Reshaping a minibinder against a nucleoside-diphosphate kinase

Our target was a Eubacterium nucleoside-diphosphate kinase, or possibly one domain of it: MQSYCFIIFKPDALERHLVGPILKDFKEGGFIIELFDLREVTPELILEHYEEVIQKLGEDFKKQVLDYFVGKTMIPVIIAQEGPDAIANARKLVGNTDPSKAGEDTIRGYYGVDSLAAADAEGRIAKNLIHCCDSEGAFKRESRLWFDADVFNPDEMMEG

The starting binder had 80 residues: SNRERELERQLREAEREYAALMAQVKKIFDQLREVKRAGPSPANDKRREALLREKARVDGKAYVVMLRIVDLFLELKAMQ

The two are predicted to dock like this:
């Protein structure tokens, strides 16, 4: 029985040519890559993706999101793993949101070069390579946002 | 440029290959749902295992094509 997780490669991962190496880490961690797309980021798309965080952090964060992401390409990916814990396991593999605090055996710890402190001091988004959904509800909401319903329907995939 | 046009052609070919592999995966998922609805039995378990083996083979091909698509895209972006 498989479970699923939604991840997105962020612009810094693409620019540093880390998509391939990171996908290999997921495969070695027992994940299957089910679907991906190459998406140009529009203001509407990224503001909807970050809606809850923007409500919490306010207009400075909203500006930072728009400044960094709009016009870039990101790669949404559906990954699967045998067993019920794909989201928890993917989050463990990705590591702490702050790369400077992430363990060396995690994606953000091994590849990351930024920190929340540096980003805060410079008034910008921290560059942390990859987004990982944090719940089944987030999986459904985010996958519907980033993929066409004709291509991927999370309700059908999670019926197993 | 001629190089840019060749990379664009290769990207379109890889994207078509990926789409075809995803269509195969969708058919396999449909068949797996049919086996699940039929319930557990030795015959259904054997069919499920065969479908999962075929899906693993298609997934492996799709992974290689995905890496190729990403590499072609990044090379094109570097030229633009």
């Amino acid at each position: 029985m498989q479970s699923y997780c939604f991840i997105i490669f962020k612009p810094d991962a693409l620019e540093r040519h880390l998509v391939g190496p990171i996908l290999k880490d997921f495969k070695e961690g027992g994940f299957i890559i089910e679907l991906f797309d190459l998406r140009e980021v529009t203001p509407e798309l990224i503001l909807e993706h970050y809606e809850e965080v923007i409500q919490k952090l306010g207009e400075d964060f909203k500006k930072q999101v728009l400044d960094y992401f709009v016009g870039k390409t990101m790669i949404p990916v559906i990954i699967a793993q045998e067993g019920p814990d794909a989201i928890a396991n993917a989050r463990k593999l990705v590591g702490n949101t702050d790369p400077s605090k992430a363990g060396e055996d995690t994606i953000r710890g091994y590849y990351g070069v930024d920190s929340l402190a540096a980003a805060d001091a410079e008034g910008r988004i921290a560059k942390n390579l990859i987004h990982c959904c944090d719940s089944e509800g987030a999986f459904k909401r985010e996958s519907r946002l980033w993929f066409d319903a004709d291509v991927f329907n999370p309700d059908e995939m999670m019926e197993g | 440029s001629n190089r840019e046009r060749e990379l664009e052609r290769q990207l379109r070919e890889a994207e078509r290959e990926y789409a075809a592999l995803m269509a195969q995966v969708k058919k396999i998922f449909d068949q797996l749902r049919e086996v699940k609805r039929a319930g557990p039995s030795p015959a259904n378990d054997k069919r499920r295992e065969a479908l999962l083996r075929e899906k693993a083979r298609v997934d492996g091909k799709a992974y290689v094509v995905m890496l190729r698509i990403v590499d072609l895209f990044l090379e094109l972006k570097a030229m633009q």

The site combined hydrophobic target residues, including Leu14, Val19, Leu23 and Ile75, with a strand running through Glu34, Leu35 and Phe36, and an acidic stretch near the C-terminus. Every structure and binding effect here was computed, and none was measured at the bench. All substitutions were in the binder, and each mutant was compared with the parent, meaning the best design up to that point.

We began with p.Phe29Leu and p.Met66Leu together. Phe29, in the binder's first helix, had rested against target Met157, and Met66, in its second, against target Leu23 and Phe36. The mutant scored far below the parent. It could not be placed confidently on the target, so we had no new contacts to interpret and could blame neither leucine alone.

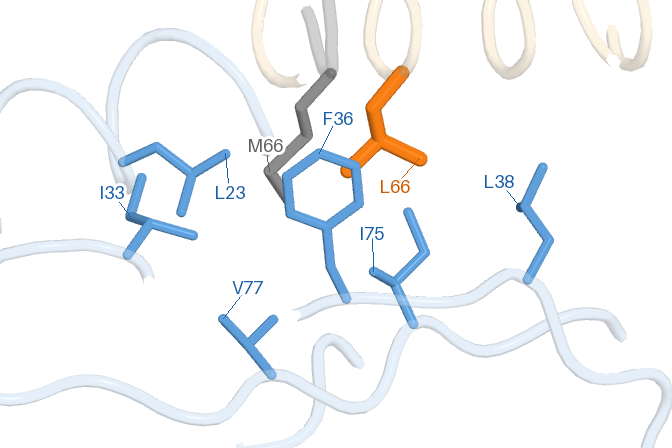
Here is p.Met66Leu near target Leu23, Ile33 and Phe36, with the old side chain gray, the new one orange and target residues blue. Dashes in these pictures mark polar contacts in a single prediction; a bond that most other predictions lack is treated as absent in the text.

Next came p.Tyr18Leu with p.Phe73Met. Binder Tyr18 had lain against target Phe36 and hydrogen-bonded to its backbone, while Phe73 had touched target Leu38 and Thr73. This pair made a poorer predicted binder. The pose moved, Leu18 kept the packing without the hydrogen bond, and Met73 reached only Thr73. Losing either aromatic side chain could have been responsible.

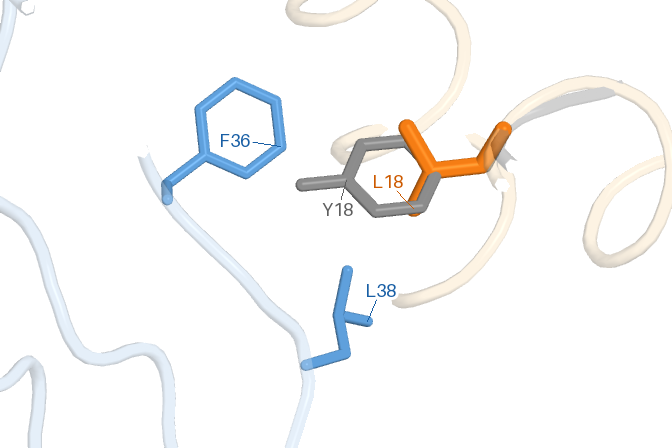
The substitution p.Tyr18Leu is shown beside target Phe36 and Leu38.

The substitutions p.Val70Ile and p.Leu74Phe enlarged neighbors on the second helix. Val70 had contacted target Val19 and Ile75, and Leu74 target Leu14 and His17. By the model, the mutant was much less likely to bind. Ile70 added target Leu14, Phe74 traded His17 for Glu15, and the binder shifted, pulling its Met22 off target Leu35. Perhaps the combined bulk was too much for this patch.

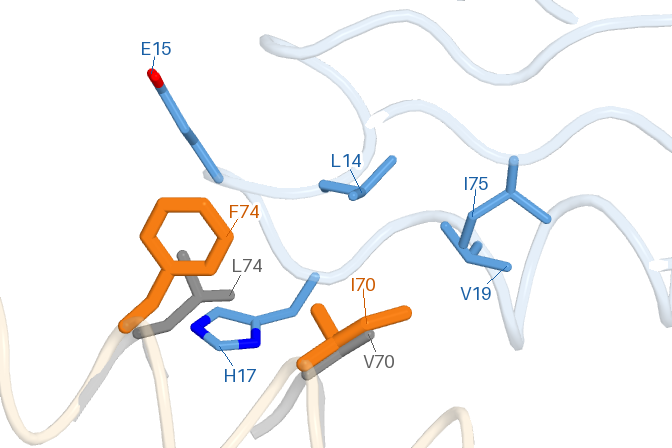
Both p.Val70Ile and p.Leu74Phe appear with target Leu14, Glu15, His17, Val19 and Ile75.

With p.Phe29Tyr, we added just a hydroxyl to the ring that met target Met157. The score fell far below the parent's. Yet Tyr29 kept that contact and gained a hydrogen bond to target Glu34. The contacts did not explain the drop, though stripping water from polar groups can cost more than a new bond repays.

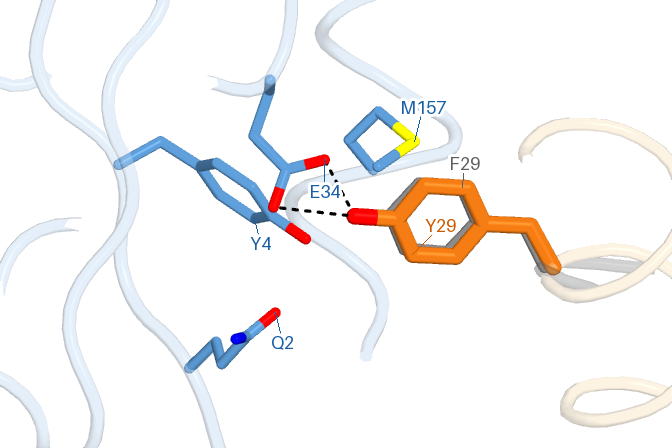
This view shows p.Phe29Tyr with target Glu34 and Met157.

Then p.Leu74His put a polar ring in place of the leucine lying against target Leu14 and His17. The result was a much poorer predicted binder. His74 hydrogen-bonded to target His17 and the backbone of Glu15, but it left Leu14 and the pose changed. Those bonds apparently could not replace the leucine's hydrophobic fit.

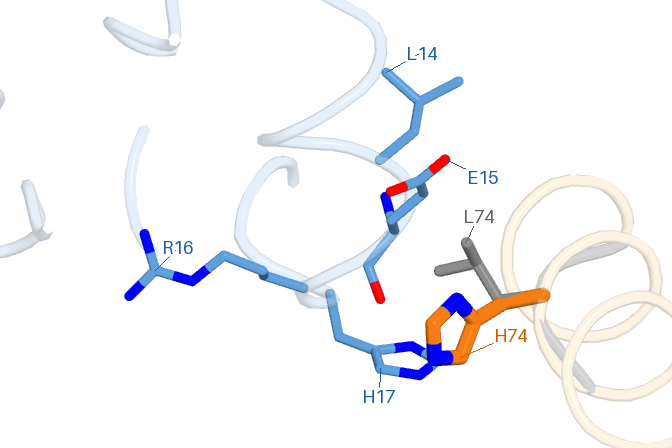
Target Leu14, Glu15 and His17 are drawn around p.Leu74His.

On its own, p.Tyr18Ile replaced the tyrosine that both touched and hydrogen-bonded to target Phe36. This mutant scored below the parent. Ile18 still packed there, but its hydrocarbon side chain offered the backbone no partner. As with leucine, the missing hydrogen bond was a plausible cost.

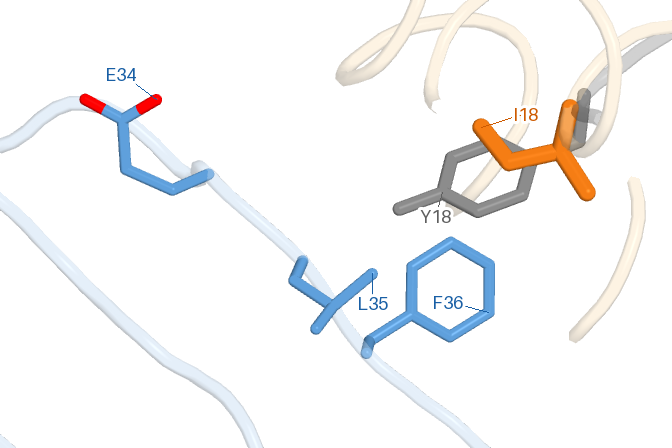
Here p.Tyr18Ile is seen with target Glu34, Leu35 and Phe36.

In p.Tyr63His, the residue replaced was a second-helix tyrosine leaning on target Lys27 and Ile33. Binding became much less likely, by the model. His63 only grazed those residues, suggesting that a smaller, more polar ring could not cover the isoleucine and the lysine's hydrocarbon stem.

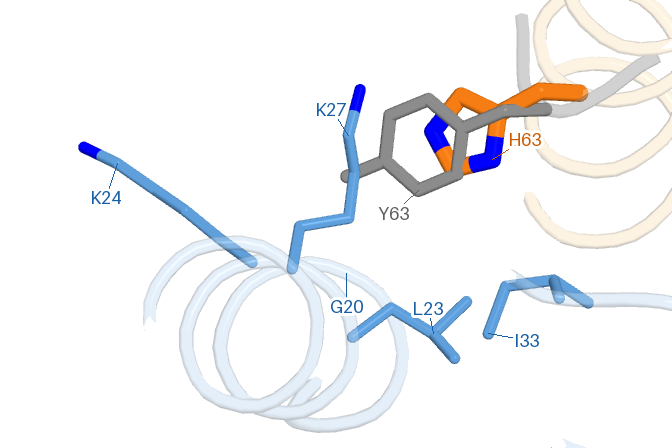
The close-up shows p.Tyr63His with target Leu23, Lys27 and Ile33.

We then combined p.Gln24Glu and p.Lys36Ala in the first helix. Gln24 had no lasting target contact, and Lys36 only brushed target Glu159. The mutant scored far below the parent. Neither new residue engaged the target, and binder Tyr18 lost its backbone hydrogen bond. Both substitutions made the binder more negative, possibly unwelcome near an acidic stretch, but their effects could not be separated.

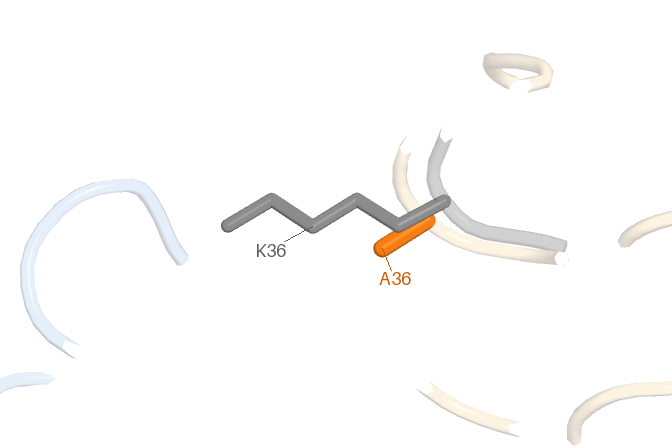
The substitution p.Lys36Ala is shown with no target residue near enough to draw.

Another pair, p.Arg16Ala and p.Arg57Glu, replaced an arginine in each helix, neither in steady contact with the target. This mutant scored above the parent and took its place. The new residues made no steady contacts either, so the interface offered no explanation. Since this pair also made the binder more negative, overall charge alone was evidently a poor guide.

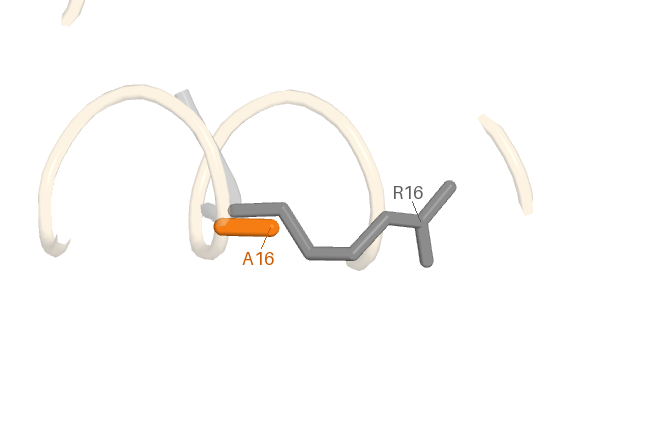
This is p.Arg16Ala, with no target residue within drawing range.

On that new parent, p.Lys36Arg changed a lysine now hydrogen-bonded to the backbone of target Glu159. The mutant was a far poorer predicted binder. Arg36 found no stable partner, the pose shifted, and binder Tyr63 lost target Ile33. The charge was preserved, so lysine's particular shape and reach may have mattered.

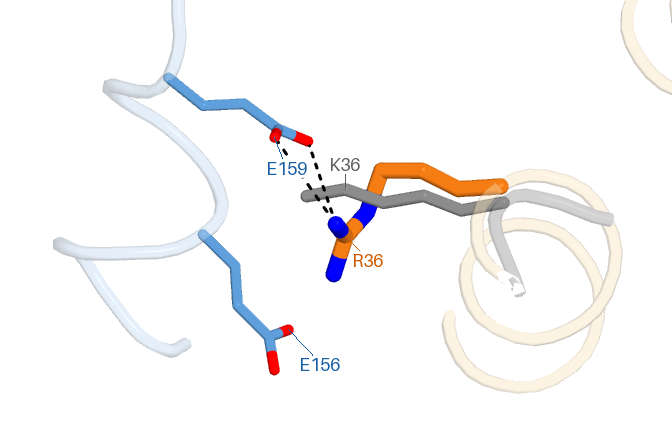
Target Glu156 and Glu159 accompany p.Lys36Arg.

Next, p.Asp59Phe replaced a second-helix aspartate that touched target Ile32 and sat near the like charge of target Glu34. By the model, this mutant was less likely to bind. Phe59 spread over target Glu34, Leu35 and Phe36, but the binder moved, its Tyr18 switched hydrogen-bond partners and its Met22 left Leu35. That rearrangement may have outweighed any relief from repulsion.

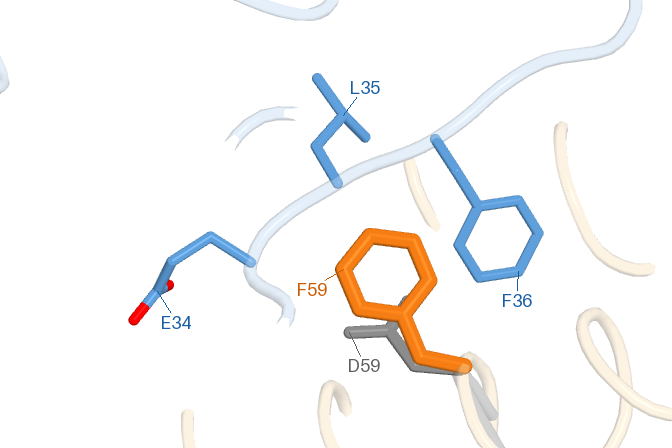
The view places p.Asp59Phe beside target Glu34, Leu35 and Phe36.

With p.Leu74Ser, we shortened the side chain that met target Leu14 and His17. It scored far below the parent. Ser74 retained only His17, and in the altered pose binder Lys55 lost its salt bridge to target Glu34. Taken with histidine and, less cleanly, phenylalanine, this suggested that both leucine's size and its hydrophobicity suited the spot.

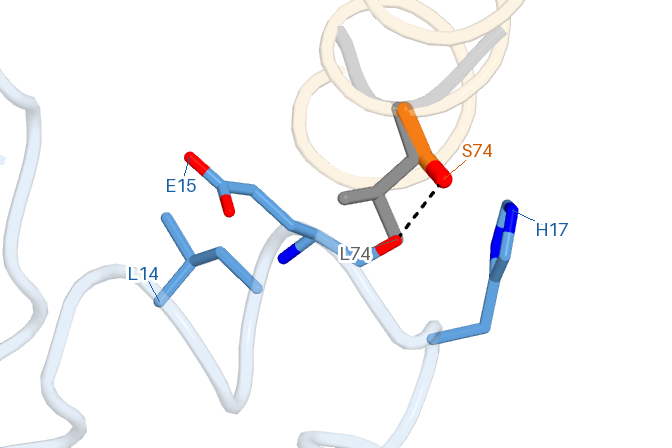
Here p.Leu74Ser appears with target Leu14, Glu15 and His17.

The substitution p.Arg48Ala trimmed a second-helix arginine that only skimmed target Met1. This gave a better predicted binder, which became the parent. Ala48 had no steady target contact, so the reason was unclear, although alanine does generally favor helices.

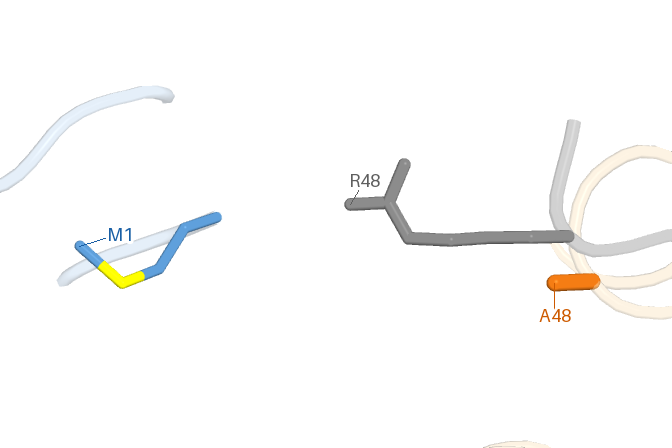
Target Met1 is drawn alongside p.Arg48Ala.

Then came p.Lys36Thr, at a lysine that in this parent hydrogen-bonded to the backbone of target Gly160. The mutant scored lower. Thr36 made no lasting contact, and binder Met66 lost target Ile33. Like alanine and arginine, threonine failed to engage the target's tail, which seemed to favor lysine even though its partner varied.

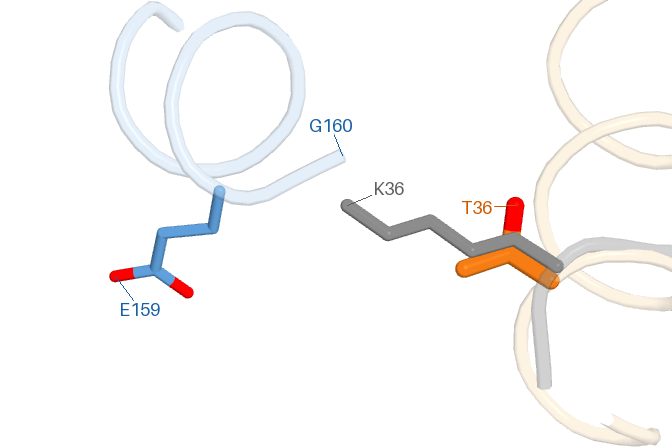
This close-up shows p.Lys36Thr with target Glu159 and Gly160.

In p.Lys26Arg, we exchanged a first-helix lysine that had no regular target partner. The model judged this mutant less likely to bind. Arg26 made only glancing contact with target Val151, which did little to explain the decline.

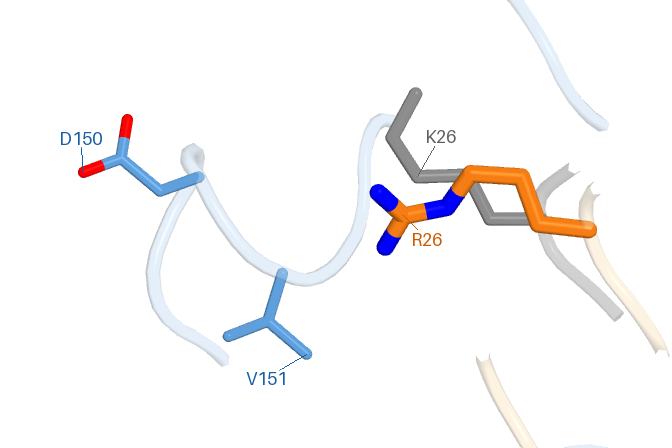
The substitution p.Lys26Arg is seen with target Asp150 and Val151.

We paired p.Tyr18Phe with p.Lys61Glu. Tyr18 had held its hydrogen bond and packing with target Phe36, while Lys61 had no steady target contact. The outcome was a much poorer predicted binder. The pose shifted, and Phe18 lay against target Phe36, Asp37 and Leu38 without the bond, while Glu61 stayed unengaged. The missing hydroxyl fitted the pattern at position 18, but the charge reversal may also have contributed.

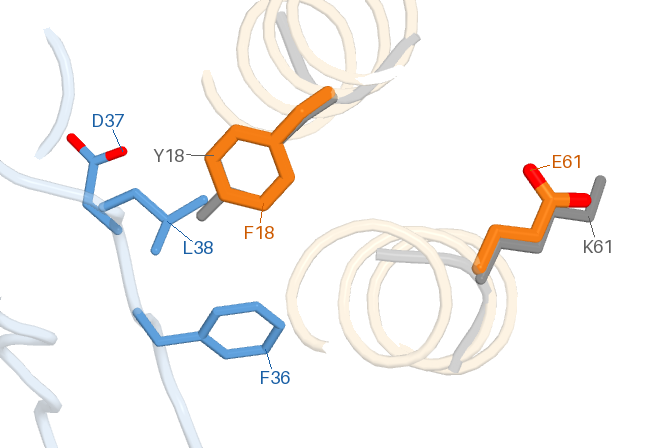
The pair p.Tyr18Phe and p.Lys61Glu is represented with target Phe36, Asp37 and Leu38.

With p.Met22Tyr, we put a ring in place of the first-helix methionine resting on target Leu35. The mutant scored above the parent and was kept. Tyr22 retained Leu35, packed against target Val151 and hydrogen-bonded to its backbone, while binder Lys26 gained a bond to the backbone of target Asp150. The tyrosine probably helped by reaching this loop without surrendering the existing contact.

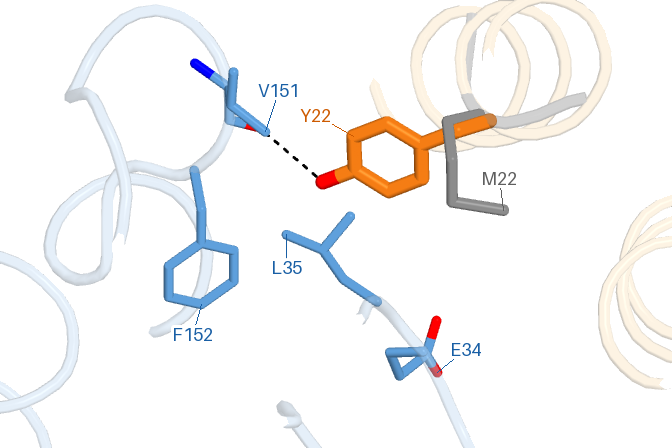
Here is p.Met22Tyr with target Leu35, Val151 and Phe152.

That mutant was the best overall, carrying p.Arg16Ala, p.Met22Tyr, p.Arg48Ala and p.Arg57Glu. It was a far better predicted binder than the starting design, with a confidently modelled interface.

Its sequence was: SNRERELERQLREAEAEYAALYAQVKKIFDQLREVKRAGPSPANDKRAEALLREKAEVDGKAYVVMLRIVDLFLELKAMQ

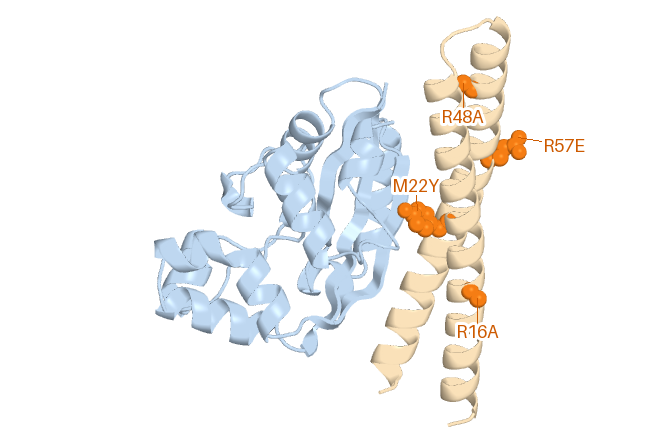
The whole final complex shows the target in pale blue, the binder in pale orange and the side chains changed from the start as orange spheres.

So what did this target want? The predictions favored a largely hydrophobic face on the binder's second helix, with a large ring at Tyr63 over target Lys27 and Ile33, and a medium aliphatic side chain at Leu74 against target Leu14 and His17. Binder Met66, Ile69, Val70 and Phe73 filled out that face, and Lys55 paired with target Glu34, though none was tested alone.

On the first helix, the predictions favored tyrosines at 18 and 22, each combining packing with a hydrogen bond to target backbone, at Phe36 and Val151 respectively. They also preferred phenylalanine at 29 against target Met157, and lysines at 26 and 36 near the acidic C-terminal region. Arginines 16, 48 and 57, with little or no target contact, proved dispensable.

The changes to avoid, by the model, were polar replacements at binder positions 29 and 74, a smaller ring at 63, phenylalanine at 59, and arginine in place of either of those lysines. New hydrogen bonds were no guarantee of a better prediction, and every mutant that shifted the pose scored below its parent.